Antibody Fv design against the molybdopterin synthase sulfur carrier subunit

The target is the molybdopterin synthase sulfur carrier subunit of jawed vertebrates: MCWCVSVLYFARSAELAGLRCETLSVPREITSLQLWEEIVKVHPRLAVIRDQVVFAVRQEYVLLGDQVLVLQPGDEVAIIPPISGG

The starting Fv, numbered sequentially along each chain: VH: QVQLQQSGPRLVRPSQTLSLTCAISGDSISSSMSIDSWIRQSPSRGLEWLGRTLYFGISINDYAVSVKSRITVNPDTSRNQFTLQLNSVTPEDTALYYCARVDYDDYDDGSIIHYWGQGTLVTVSS VL: QSALTQPASVSGSPGQSITISCTGTSSDVDRYDYVSWYQQHPDKAPKVLLYEVSKRASGVSSRFSGSKSGNTASLTISGLQAEDQADYHCSSGHIPFDRVFGGGTKLTVL

Predicted structure:
């Protein structure tokens, strides 16, 4: 079962993706690393920042890895690019 | 041109709450992802990061372990400012407090703490 | 402690080069490239010099350069000038982790 989620891009991630926001159809249960791999299939240039990216979903940071995300329709996934973070 | 203007009391009694405000001009908290932070400085401890608010329509706030039980940082998008509240202060909280904003290029690598407020010397004393 | 270690003071004569070190953990310095350097003159807020180890902020002289080796980052100031006399702070931090600062280095130009 797949859901439509909004993916938001900022700074370097927006530059590499070429846009600031899009909707993707993804499985409702997916690891953060698998979700990243789906995004990179659409935007191959994003691969260069893989080791520095963090997701933000429902007010929480999610590091790329094996933890399963349970996404809901209309969820926003923000791609936090390599940023010193203030 | 981005500027940060701090305001708040300069004297706070022990056990009270220290409240500071940082007003932003020349840029908007709500126009893109924003990263805004509080940093303090004292002769004995040097520069000490206290926390940040990451805002992109919702906020994610991160706080230094040393103050995490007592601190709140919030964006106020309607007034284009962000705040610090530090509860239960002691004389060890006496310091020069800075607000700061990350500058980043939507189309380039990297980000830095680029904009700093003027500093507010807060004394915690009876 | 996760604080970055800097020498308390360094000094140099006009025209010389000096280097300020910043030593931390692997995660603060070696593993990632999020070290930054700030210059602070008396009674002024810090001003960013370098970010991402070696990138100069806009308007910063090419006399300021940065590098790292293992767990130690370095700021080098070449062609030392009187106005370089200030405190220098290194810092490391990236989302979602906390930012940390070094203890600061007072540079005296003799």
């Amino acid at each position: 079962m797949c859901w439509c989620v909004s993916v938001l891009y900022f700074a370097r991630s927006a530059e590499l993706a070429g846009l600031r926001c899009e909707t993707l159809s993804v499985p409702r249960e997916i690891t953060s690393l698998q979700l990243w791999e789906e995004i990179v299939k659409v935007h191959p240039r994003l691969a260069v920042i893989r080791d520095q990216v963090v997701f933000a979903v429902r007010q929480e940071y999610v590091l790329l890895g094996d933890q399963v995300l349970v996404l809901q329709p209309g969820d926003e996934v923000a791609i936090i690019p390599p940023i010193s973070g203030g | 041109q981005v500027q940060l203007q701090q305001s708040g009391p300069r004297l706070v009694r022990p056990s009270q709450t220290l409240s500071l405000t940082c007003a932003i001009s020349g840029d908007s908290i709500s126009s893109s992802m924003s990263i805004d932070s509080w940093i303090r400085q004292s002769p004995s401890r040097g520069l000490e990061w206290l926390g940040r608010t990451l805002y992109f329509g919702i906020s994610i706030n991160d706080y230094a372990v040393s103050v995490k039980s007592r601190i709140t940082v919030n964006p106020d998008t309607s007034r284009n400012q962000f705040t610090l509240q530090l509860n239960s202060v002691t004389p060890e909280d006496t310091a020069l407090y800075y607000c700061a904003r990350v500058d980043y290029d939507d189309y380039d690598d990297g980000s830095i703490i680029h904009y700093w407020g003027q500093g507010t010397l807060v004394t915690v004393s009876s | 402690q996760s604080a970055l270690t800097q020498p308390a003071s360094v000094s140099g004569s006009p025209g010389q080069s000096i280097t300020i070190s910043c030593t931390g953990t692997s995660s603060d310095v070696d593993r990632y490239d999020y070290v930054s350097w700030y210059q602070q003159h008396p009674d002024k807020a810090p001003k960013v010099l370098l970010y991402e180890v070696s990138k100069r902020a806009s308007g910063v002289s090419s006399r300021f350069s940065g590098s790292k080796s293992g767990n130690t980052a370095s700021l080098t100031i070449s062609g030392l000038q009187a106005e370089d006399q200030a405190d220098y702070h290194c810092s490391s931090g990236h989302i979602p982790f906390d930012r940390v600062f070094g203890g600061g280095t007072k540079l005296t130009v003799l």

All structures and effects on binding described here come from computation, not from measurement.

Step 1. Heavy D106Q scores level with its parent, the starting design, which is retained. In CDR-H3, heavy Asp106 forms a salt bridge with target Arg20, whereas the neutral glutamine only grazes target Glu15 and Arg20. That charge pair appears to contribute little.

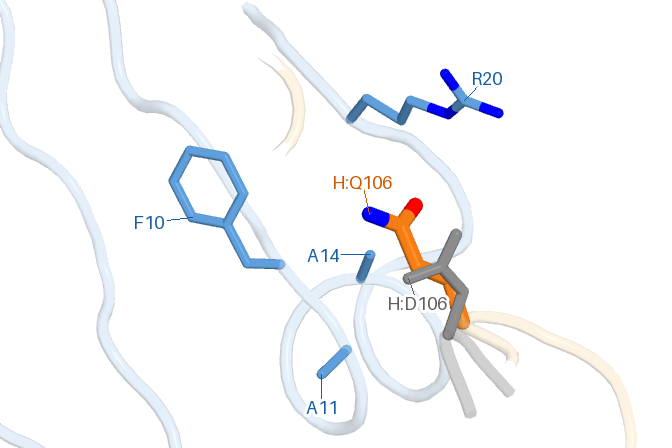
Heavy D106Q near target Phe10, Ala11, Ala14 and Arg20, with the old side chain gray, the new one orange and the target's residues blue. In every panel, a dashed line is a polar contact in that particular model; the discussion ignores those that don't recur across predictions.

Step 2. With heavy R52T + heavy V102M + light H94Y, the modelled interaction gets much weaker. In the parent, light His94 shares a main-chain hydrogen bond with target Ser84, while heavy Arg52 and Val102 skim the target's last residues, Gly85 and Gly86. Larger side chains may crowd this tail, but the variant cannot be placed reliably, so the cause is uncertain.

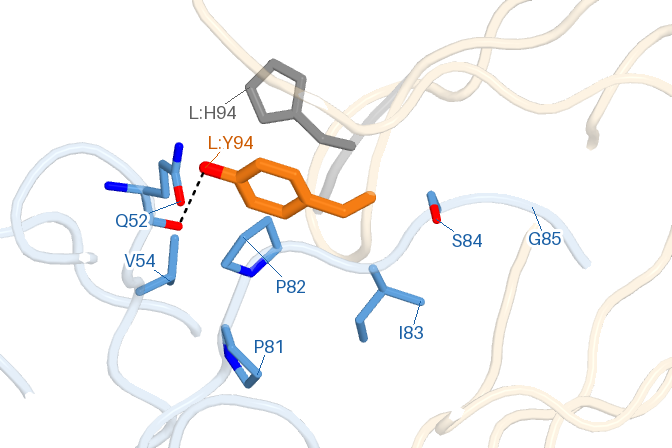
Light H94Y beside target Gln52, Val54 and Pro81 through Gly85.

Step 3. Heavy S37A + V102N + G110I scores below the parent. Heavy Ala37 and Asn102 make fuller contact with target Gly86 and Gly85, respectively, and heavy Ile110 brushes target Ile83 where the glycine brushed Pro82. These contacts do not explain the decline.

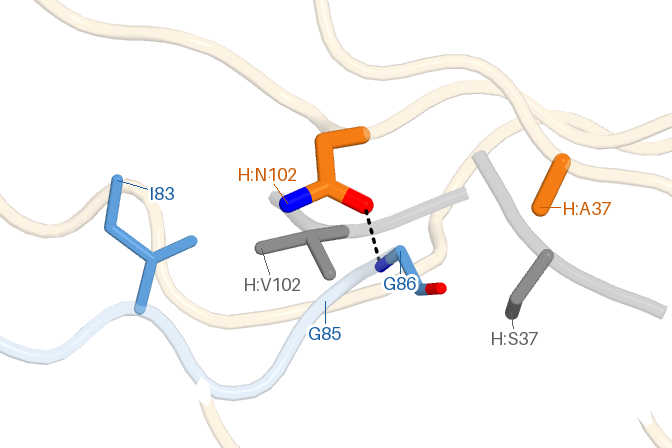
Heavy V102N + S37A with target Ile83, Gly85 and Gly86.

Step 4. Heavy Y104R + light P96Q + light R99K scores far below the parent. Light Arg99 hydrogen-bonds to both the side chain and backbone of target Ser84; the lysine bonds to the backbone of target Gly86 instead. Light Gln96 loses the proline's nonpolar contact with target Leu63, and heavy Arg104 hardly reaches target Ala11, where the tyrosine rested. Any of these losses could contribute.

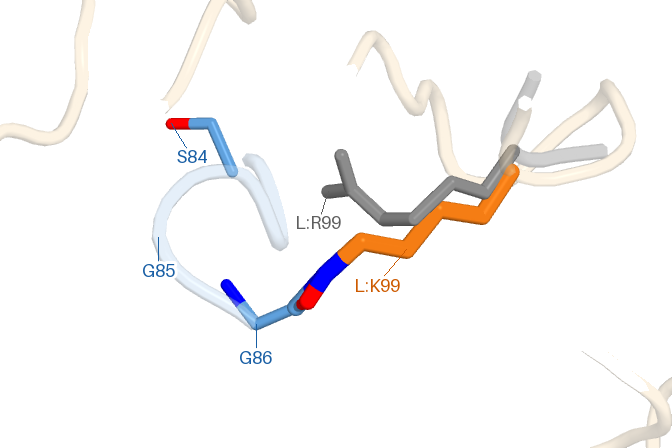
Light R99K with target Ser84, Gly85 and Gly86.

Step 5. Combining heavy I60V + heavy Y107P + light H94D makes the modelled interaction much weaker. The shorter heavy Val60 gives up target Glu60, and heavy Pro107 loses the tyrosine's contact with target Glu15. Light Asp94 bonds to the backbone of target Ile83, replacing the pairing with Ser84. The binder also shifts, so blame is hard to assign.

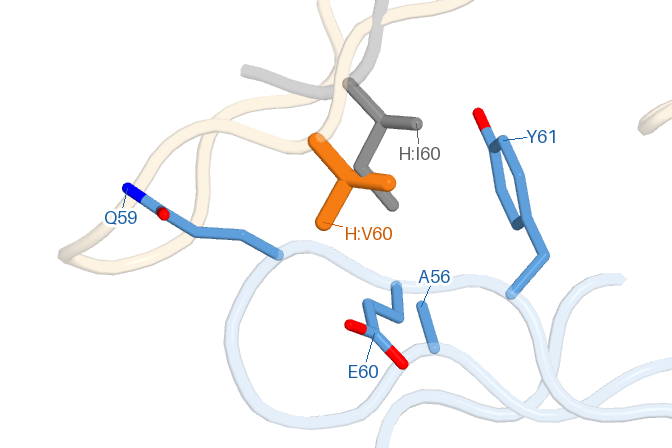
Heavy I60V among target Ala56, Gln59, Glu60 and Tyr61.

Step 6. Heavy F56Y + D106P + I113V leaves the modelled interaction about the same, and the parent stays. Heavy Tyr56 keeps the ring's contacts with target Phe10, Ala56 and Ala78 and adds Leu8. Meanwhile, the salt bridge to target Arg20 disappears, as does the contact of heavy Ile113 with target Gly86. The nonpolar patch seems to accept either ring, although gains and losses may cancel.

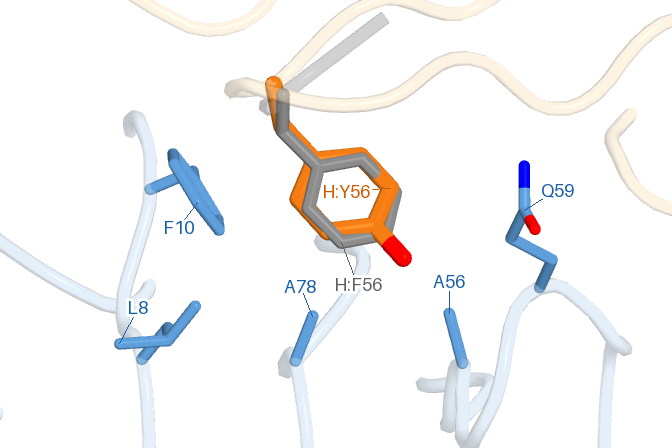
Heavy F56Y against target Leu8, Phe10, Ala56 and Ala78.

Step 7. The variant heavy V102Q + heavy D105W + light I95Y scores far below the parent. Light Ile95 normally lies against target Tyr61, Ile80 and Gly85, while the two heavy residues make only glancing contact. All three replacements are bulkier, which suggests crowding, but there is no dependable model of the complex to confirm it.

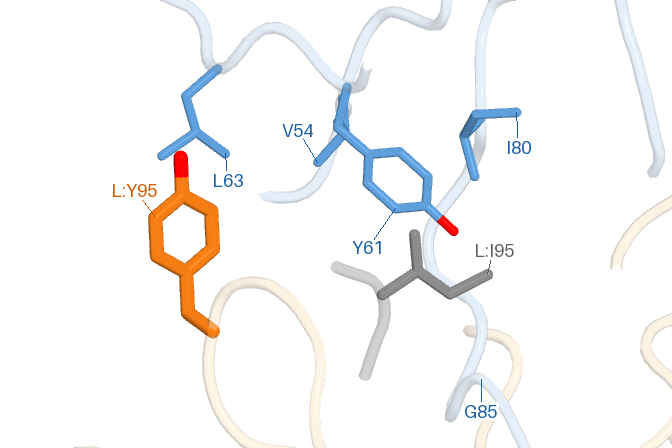
Light I95Y, laid onto the parent's pose, with target Tyr61, Ile80 and Gly85.

Step 8. With heavy I58S + Y107R + I113N, the modelled interaction gets stronger, and this variant becomes the parent. In CDR-H2, heavy Ser58 hydrogen-bonds to target Gln59, a polar residue that the isoleucine merely leaned against. Heavy Arg107 and Asn113 give up their predecessors' contacts with target Glu15 and Gly86. Elsewhere, heavy Leu54 reaches target Ile80 and light Tyr34 reaches target Ile83, while heavy Trp49 releases target Gly86. The better polar match is a plausible contributor, but no change is tested alone.

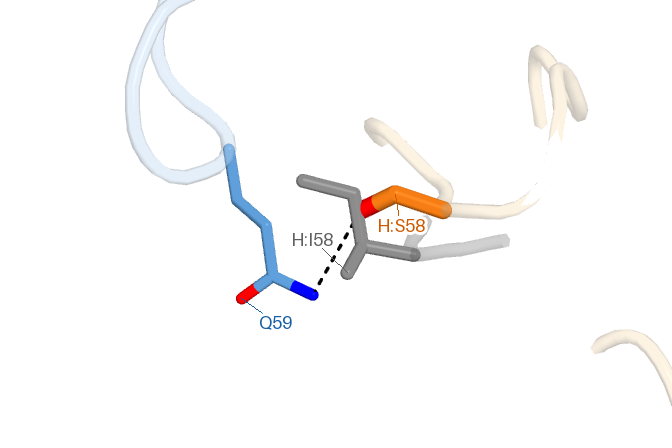
Heavy I58S next to target Gln59.

Step 9. Heavy I35T scores above the parent and is carried forward. In CDR-H1, the isoleucine touches target Gly85 and Gly86, and the threonine only Gly85. New hydrogen bonds join heavy Tyr104 to target Ser84 and the backbone of heavy Ser59 to target Gln59. A smaller, more polar side chain probably lets the tail settle among hydrogen-bonding partners. Heavy Asp106 loses its salt bridge, which again looks dispensable.

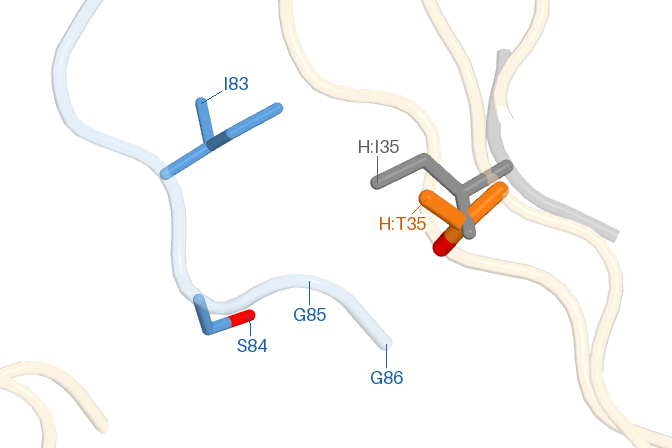
Heavy I35T alongside target Ile83 through Gly86.

Step 10. After heavy L54F, the modelled interaction is much weaker. The CDR-H2 leucine spans target Tyr61 and Ile80, but phenylalanine keeps only Ile80. The binder moves, and heavy Thr35 and Arg52 lose interactions with target Gly85. The ring is probably too large for this spot, despite being suitably hydrophobic.

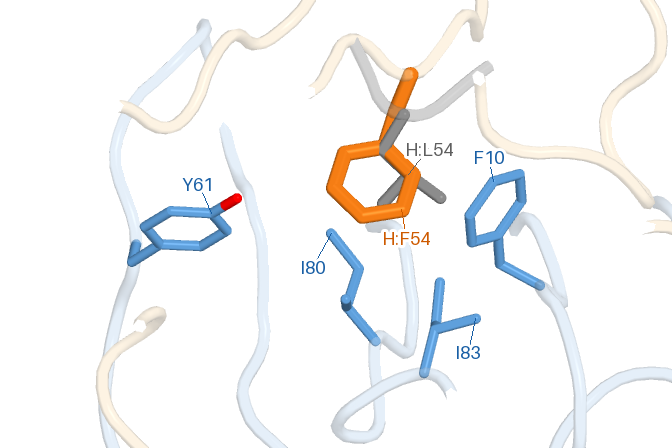
Heavy L54F with target Phe10, Tyr61, Ile80 and Ile83, the parent laid onto the new pose.

Step 11. Light G93A scores far below the parent. The CDR-L3 glycine just meets target Ser84, whereas alanine presses against target Pro82 and Ile83 in a displaced complex. Heavy Met33 trades target Ile80 and Pro81 for Leu8 and Arg20. The parent's arrangement may have no room for a methyl group, or may need a backbone shape that favors glycine.

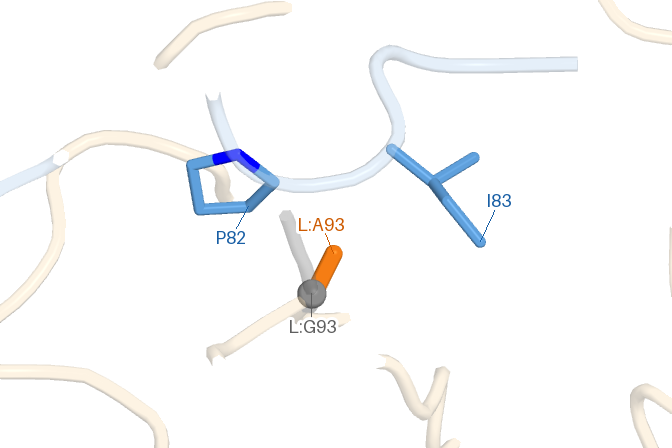
Light G93A with target Pro82 and Ile83, the parent laid onto the new pose.

Step 12. Heavy Y104L weakens the modelled interaction. Leucine preserves the nonpolar contact with target Ile83 but cannot reproduce the tyrosine's hydrogen bonds to target Ser84 and the backbone of Gly85 and Gly86. Light His94 also loses its main-chain bond to target Ser84. The tyrosine's hydroxyl likely helps hold the tail in place.

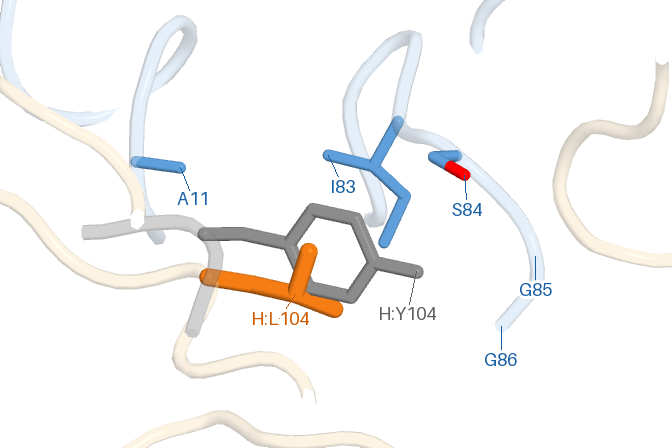
Heavy Y104L near target Ala11 and Ile83 through Gly86.

Step 13. With heavy S59P, the design scores far below the parent. The serine's backbone hydrogen bond to target Gln59 gives way to a faint contact, and the binder repositions. Proline lacks an amide hydrogen and restricts the main chain, either of which could disturb this stretch of CDR-H2.

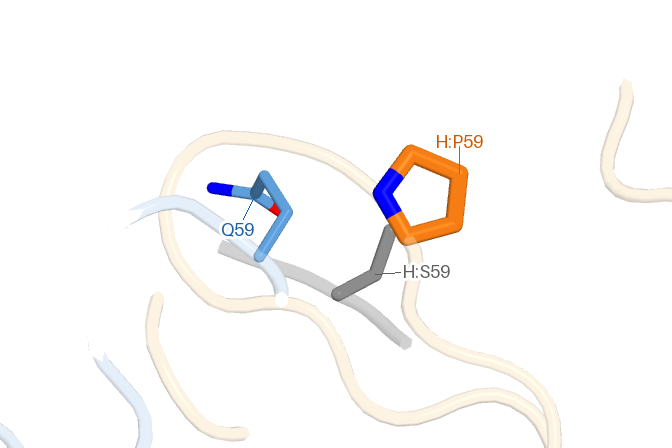
Heavy S59P beside target Gln59.

Step 14. Heavy T35I + light D30G + light H94G makes the modelled interaction much weaker. The binder shifts, the restored heavy Ile35 only skims target Gly85, and light Gly94 loses the histidine's hold on target Ser84. Light position 30 has no lasting contact in either form. Step 9 suggests that the reversion explains part of the loss, and the added glycines may loosen the light loops.

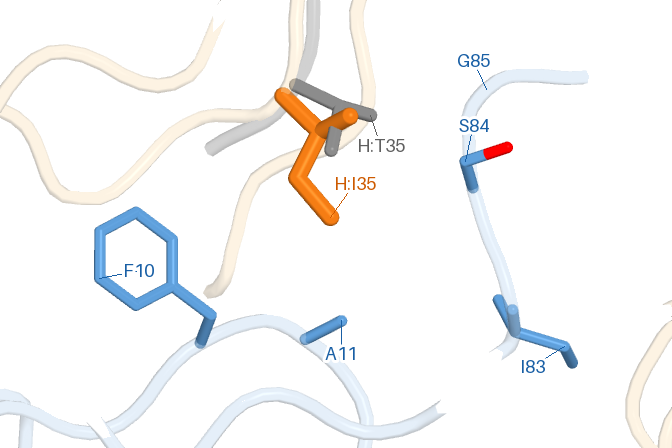
Heavy T35I with target Phe10, Ala11 and Ile83 through Gly85, the parent laid onto the new pose.

Step 15. Heavy S37Y + F56L + I60T scores far below the parent. The changes replace a serine bonded to the backbone of target Gly86, a ring covering target Phe10, Ala56, Ala78 and Ile80, and an isoleucine lying along target Gln59 through Tyr61. Crowding at the tail and reduced hydrophobic cover are both plausible, but the variant's placement is too uncertain to tell.

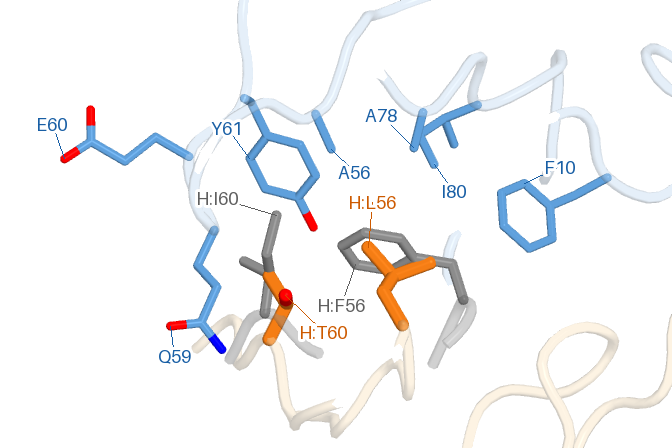
Heavy F56L + I60T, laid onto the parent's pose, with target Phe10, Ala56, Gln59 through Tyr61, Ala78 and Ile80.

The best design is the one from step 9, carrying heavy I35T + I58S + Y107R + I113N. It scores far above the start, and its interface is predicted with confidence.

Its sequence: VH: QVQLQQSGPRLVRPSQTLSLTCAISGDSISSSMSTDSWIRQSPSRGLEWLGRTLYFGSSINDYAVSVKSRITVNPDTSRNQFTLQLNSVTPEDTALYYCARVDYDDRDDGSINHYWGQGTLVTVSS VL: QSALTQPASVSGSPGQSITISCTGTSSDVDRYDYVSWYQQHPDKAPKVLLYEVSKRASGVSSRFSGSKSGNTASLTISGLQAEDQADYHCSSGHIPFDRVFGGGTKLTVL

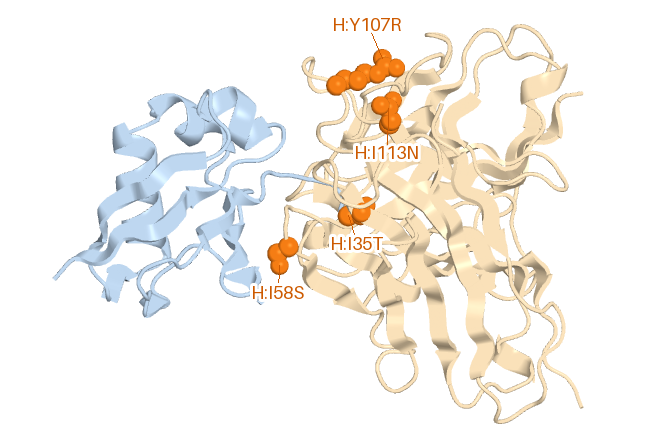
The whole final complex, with the target pale blue, the binder pale orange and the side chains that differ from the start as orange spheres.

The predictions favor a binder that surrounds the target's tail, Ile83 through Gly86, with hydrogen-bonding partners and leaves it room. Single changes support threonine over isoleucine at heavy 35, tyrosine over leucine at heavy 104, and glycine over alanine at light 93. Heavy Ser37 and Arg52 and the backbones of light His94 and Ile95 also bond to the tail, though these positions are changed only in combinations.

On the neighboring surface, the models favor leucine at heavy 54 against target Tyr61 and Ile80, and probably an aromatic ring at heavy 56 over the patch around target Phe10. Heavy Ile60, heavy Asp62 and light Pro96 help enclose target Tyr61, while heavy Ser58 and Ser59 give target Gln59 polar partners. The salt bridge from heavy Asp106 appears optional. The changes to avoid are a ring at heavy 54, proline at heavy 59, and added bulk or lost hydrogen bonds around the tail.